Student: The target is UPF0102 protein XOO3617 from Xanthomonas oryzae pv. oryzae.

Target sequence: MPAARQQRGAGVEAAARALLEQAGLRLVVGNANYRGGELDLVMRDGQSLVFVEVRYRRDDRFGGGAASVDWRKRRKLVLAAQLFLGAHPALAALPCRFDVVDASGEPPVLHWIRDAFRADDC

Starting binder: PKTRADYMVENAYLVYKAMKEAGYSKEEIEKSMEKFEKVLEYIAKENYDESVKRAMKIIEKIKELVEQ

Tutor: Every structure and binding outcome here comes from computation, not from experiment.

Student: The first mutant is Y24P+K35R. What do those binder residues touch, and how does it fare?

Tutor: Loop residue Y24 rests against target R35 and L83, and K35 in helix 2 meets target P89. The pair is computed to be unfavorable, with no reliable placement on the target. Proline may distort the loop, though either swap could be responsible.

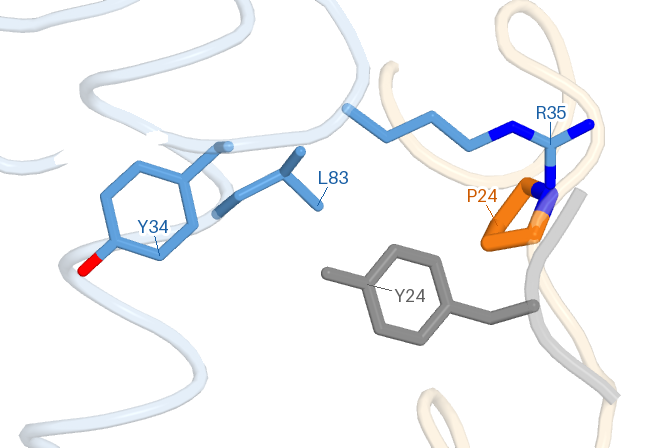
Y24P near target Y34, R35 and L83, with the old side chain gray, the new orange and target residues blue. Here and below, any dashes link polar atoms that lie close in one sampled model; some don't hold up in repeat predictions, and the text doesn't count them.

Student: What about A22Q+Y24S?

Tutor: A22 in helix 1 only grazes target R35 and L83. This mutant comes out neutral, so the baseline stays. Q22 reaches target L79 while S24 just brushes target R35, so a gain may offset a loss.

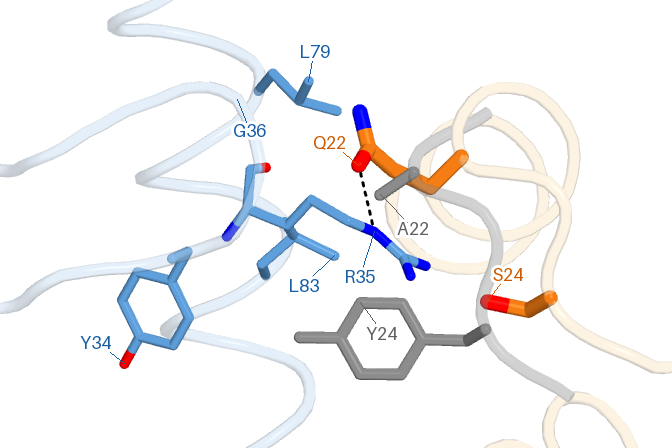
A22Q+Y24S beside target Y34, R35, G36, L79 and L83.

Student: And V39K, in helix 2?

Tutor: V39 sits against target P89 and A90. Lysine is computed to be unfavorable and leaves the binding mode uncertain. That small nonpolar patch probably suits a compact, uncharged side chain.

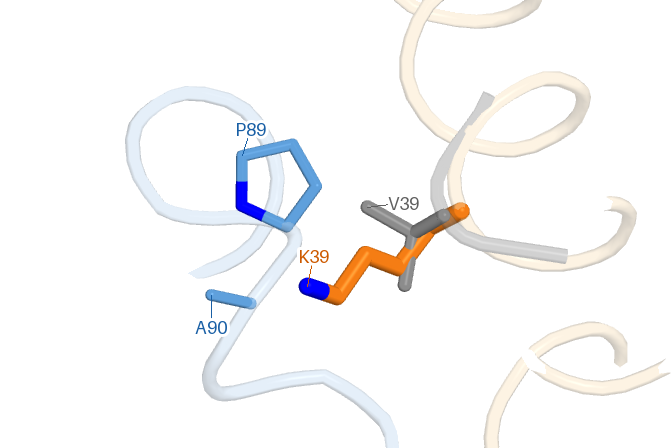
V39K with target P89 and A90.

Student: How does A18N+Y24E do?

Tutor: A18 in helix 1 nestles against target Q82 and L83, sharing the latter with Y24. The computed result is unfavorable, without a dependable pose. Asparagine may crowd the site, or glutamate may poorly replace the ring.

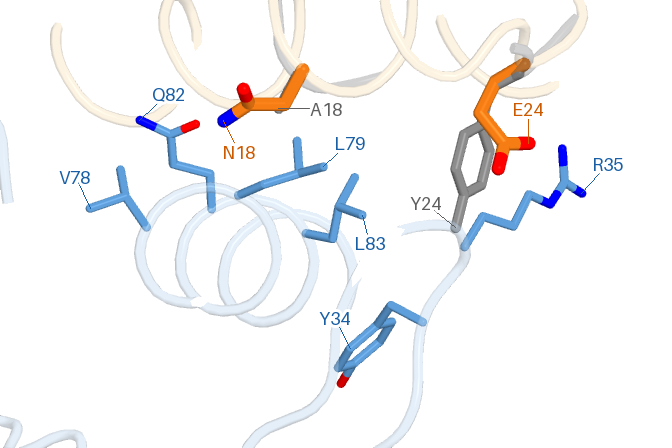
A18N+Y24E overlaid on the baseline pose, with target Y34, R35, V78, L79, Q82 and L83.

Student: What happens with R4E+E21N?

Tutor: In helix 1, R4 touches target A93 and E21 forms a salt bridge with target R75. The prediction is essentially unchanged, and the baseline is kept. E4 still meets A93, while N21 has no lasting contact. The bridge seems dispensable here, unless R4E compensates.

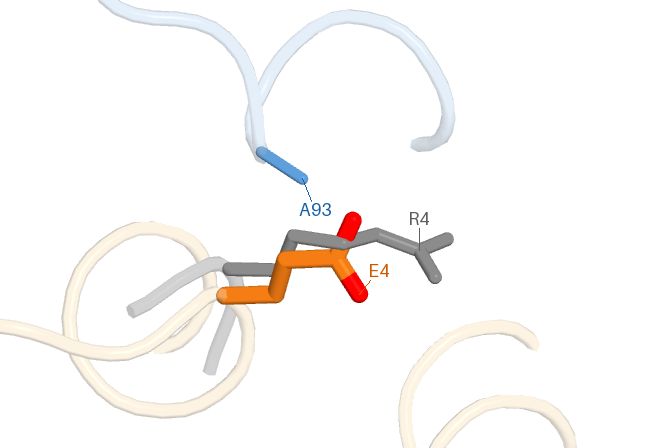
R4E next to target A93.

Student: And A18V+E28Q?

Tutor: Besides the alanine facing target Q82 and L83, this changes a helix 2 glutamate that pairs with target R35. It is computed to be unfavorable, and no clear pose emerges. Added bulk or the lost charge could explain it.

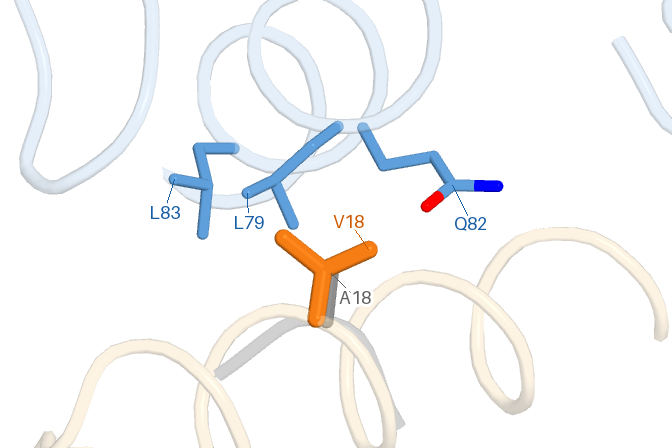
A18V overlaid on the baseline pose, with target L79, Q82 and L83.

Student: What about M8F+L14F, both in helix 1?

Tutor: M8 contacts target A93, and L14 lies against target Q82 and D121. Together the swaps are computed to be unfavorable, with the docking unresolved. One or both rigid rings may be too bulky.

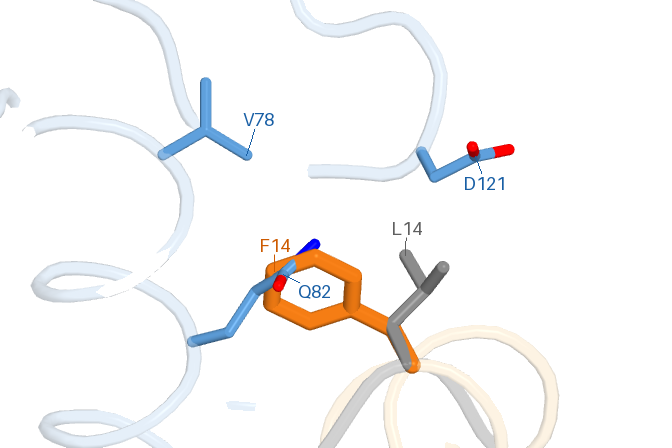
L14F overlaid on the baseline pose, with target V78, Q82 and D121.

Student: How does F36Q fare?

Tutor: F36 in helix 2 covers target G86, P89 and A92. Glutamine is computed to be unfavorable and yields no trustworthy pose. A polar amide is probably a poor cover for this largely nonpolar surface.

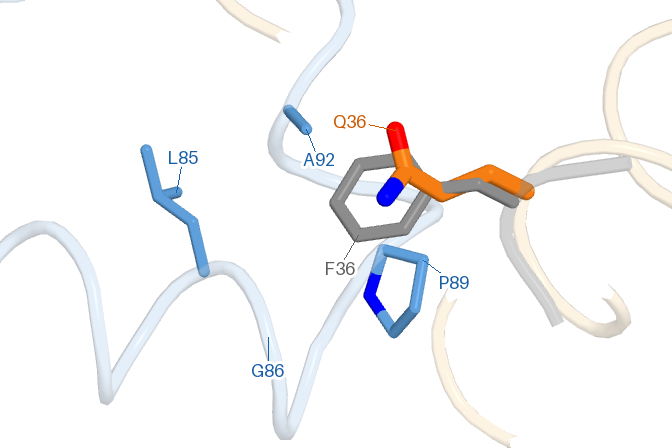
F36Q overlaid on the baseline pose, with target L85, G86, P89 and A92.

Student: And F36L, at the same spot?

Tutor: Leucine is also unfavorable in the prediction, with uncertain placement. Being hydrophobic seems insufficient, so the ring's reach or flat shape may matter.

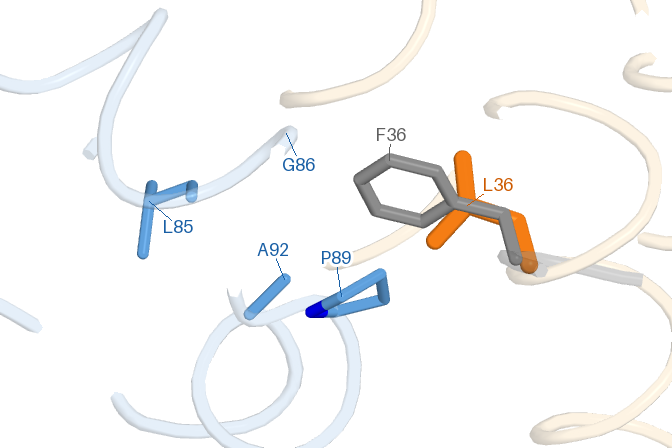
F36L overlaid on the baseline pose, with target L85, G86, P89 and A92.

Student: What about F36Y?

Tutor: Again the computed outcome is unfavorable and the pose unsettled. Tyrosine adds only a hydroxyl, which may lack room or a hydrogen-bond partner. All three swaps suggest a site fitted to phenylalanine.

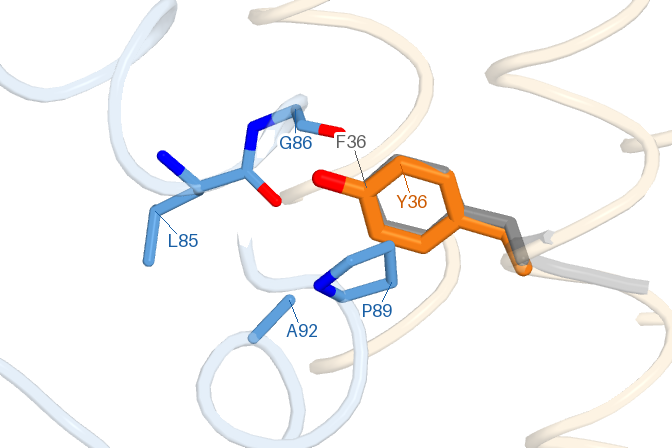
F36Y overlaid on the baseline pose, with target L85, G86, P89 and A92.

Student: And A18V alone, opposite target Q82 and L83?

Tutor: It is computed to be unfavorable even with E28 intact. No convincing pose results, but the helices probably approach too closely for a branched side chain. Valine also favors helices less than alanine does.

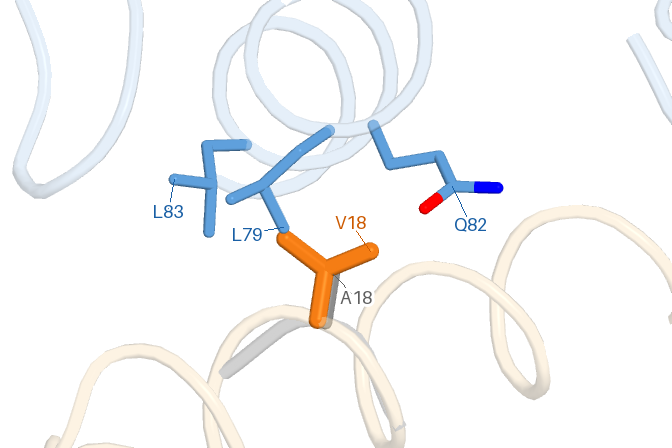
A18V alone, overlaid on the baseline pose, with target L79, Q82 and L83.

Student: How about M8L+Y24H?

Tutor: M8 touches target A93, and Y24 spans target R35 and L83. This mutant is computed to be favorable and becomes the baseline. L8 contacts both target A92 and A93, while H24 keeps only R35. Leucine may fit the two alanines more snugly, but neither swap is tested alone.

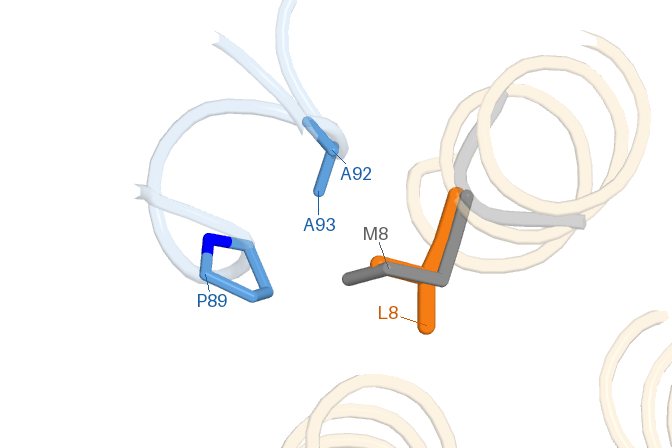
M8L with target P89, A92 and A93.

Student: What does V15Q+H24F do?

Tutor: V15 in helix 1 presses on target L85 and G86, and H24 on target R35. The computed effect is strongly unfavorable, with no credible placement. Since position 24 has already accommodated rings, burying a polar glutamine at 15 is the likelier cause, though unproven.

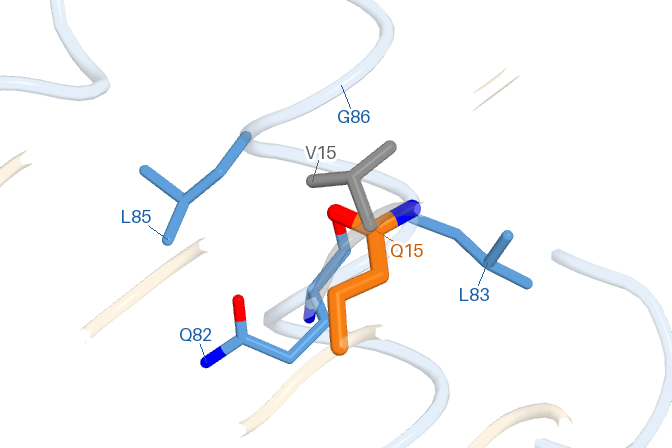
V15Q with target Q82, L83, L85 and G86.

Student: And S32V?

Tutor: S32 in helix 2 scarcely reaches target G86. Valine is computed to be strongly favorable and joins the baseline. It settles against G86, probably filling space that glycine's lack of a side chain leaves open. Binder A22 also gains contact with target R35, while binder Y7 and F36 lose target L94 and G86, respectively.

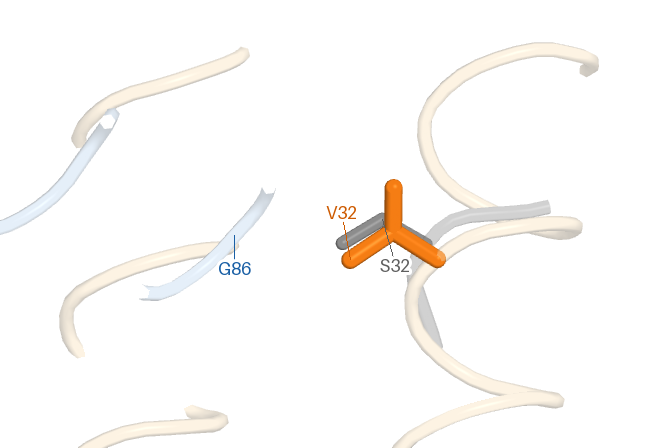
S32V opposite target G86.

Student: What about E21K+V39K?

Tutor: E21 pairs with target R75, and V39 covers target P89 and A90. The combination is computed to be strongly unfavorable. K21 puts a positive charge near R75, K39 keeps only A90, and binder F36 trades target P89 for G86. Repulsion and poorer packing plausibly both contribute, consistent with V39K's earlier result.

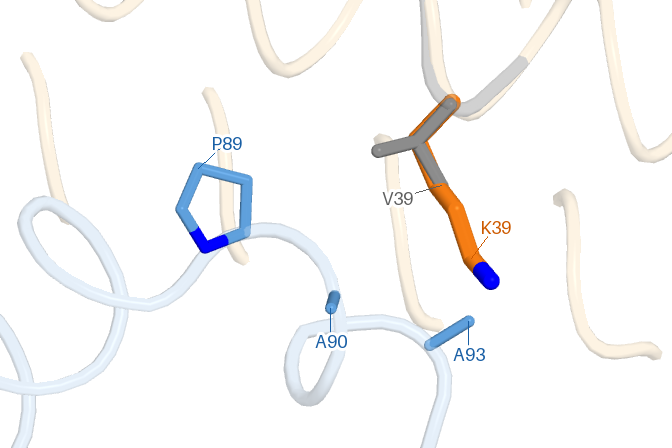
V39K with target P89, A90 and A93.

Student: And R4K+H24Y?

Tutor: In this baseline R4 only skims target A93, and H24 leans on target R35. Computed to be favorable, the pair is carried forward. K4 still only skims A93, the restored Y24 contacts target L83, and binder Y7 regains target L94. The extra nonpolar packing may help, but the credit cannot be divided between the swaps.

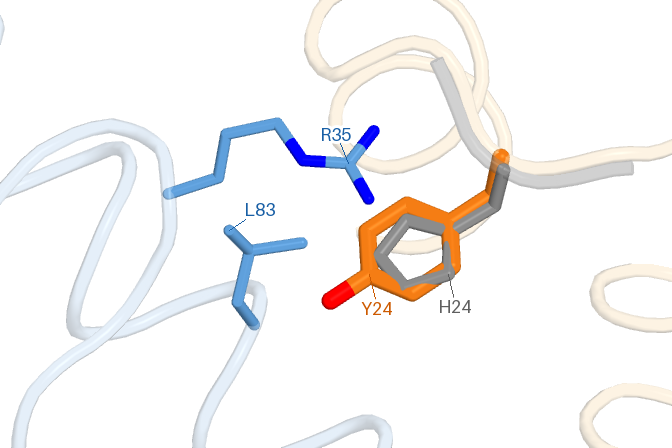
H24Y with target R35 and L83.

Student: Which design ranks highest overall?

Tutor: The one carrying R4K+M8L+S32V. Its predicted binding is far more favorable than the start's, and its interface is modelled with confidence.

Final binder: PKTKADYLVENAYLVYKAMKEAGYSKEEIEKVMEKFEKVLEYIAKENYDESVKRAMKIIEKIKELVEQ

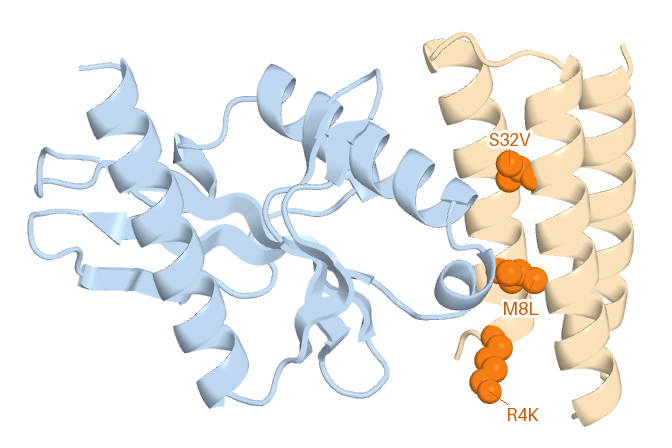
The final complex, with the target pale blue, the binder pale orange and side chains that differ from the start as orange spheres.

Student: So what does this target want from a binder?

Tutor: The predictions favor close, mostly nonpolar packing along target Q82 to P95. On binder helix 1, that means leucine at 8 against the target's two alanines, valine at 15 over target L85 and G86, and a small alanine at 18. Binder Y7 and L14 add packing, and N11 hydrogen-bonds to the backbone of target A92, though no mutant isolates their roles.

On helix 2, they favor valine at 32 over target G86, phenylalanine at 36 against target P89 and A92, and valine at 39 on target P89 and A90. At the edge, binder position 24 accommodates tyrosine or histidine, the G23 backbone hydrogen-bonds to target R35, and E21 pairs with target R75.

They argue against extra bulk at 18, lysine at 39, and glutamine, leucine or tyrosine at 36. On the weaker evidence of paired swaps, they also discourage glutamine at 15, proline at 24, phenylalanines at 8 and 14 together, and a positive charge facing target R75.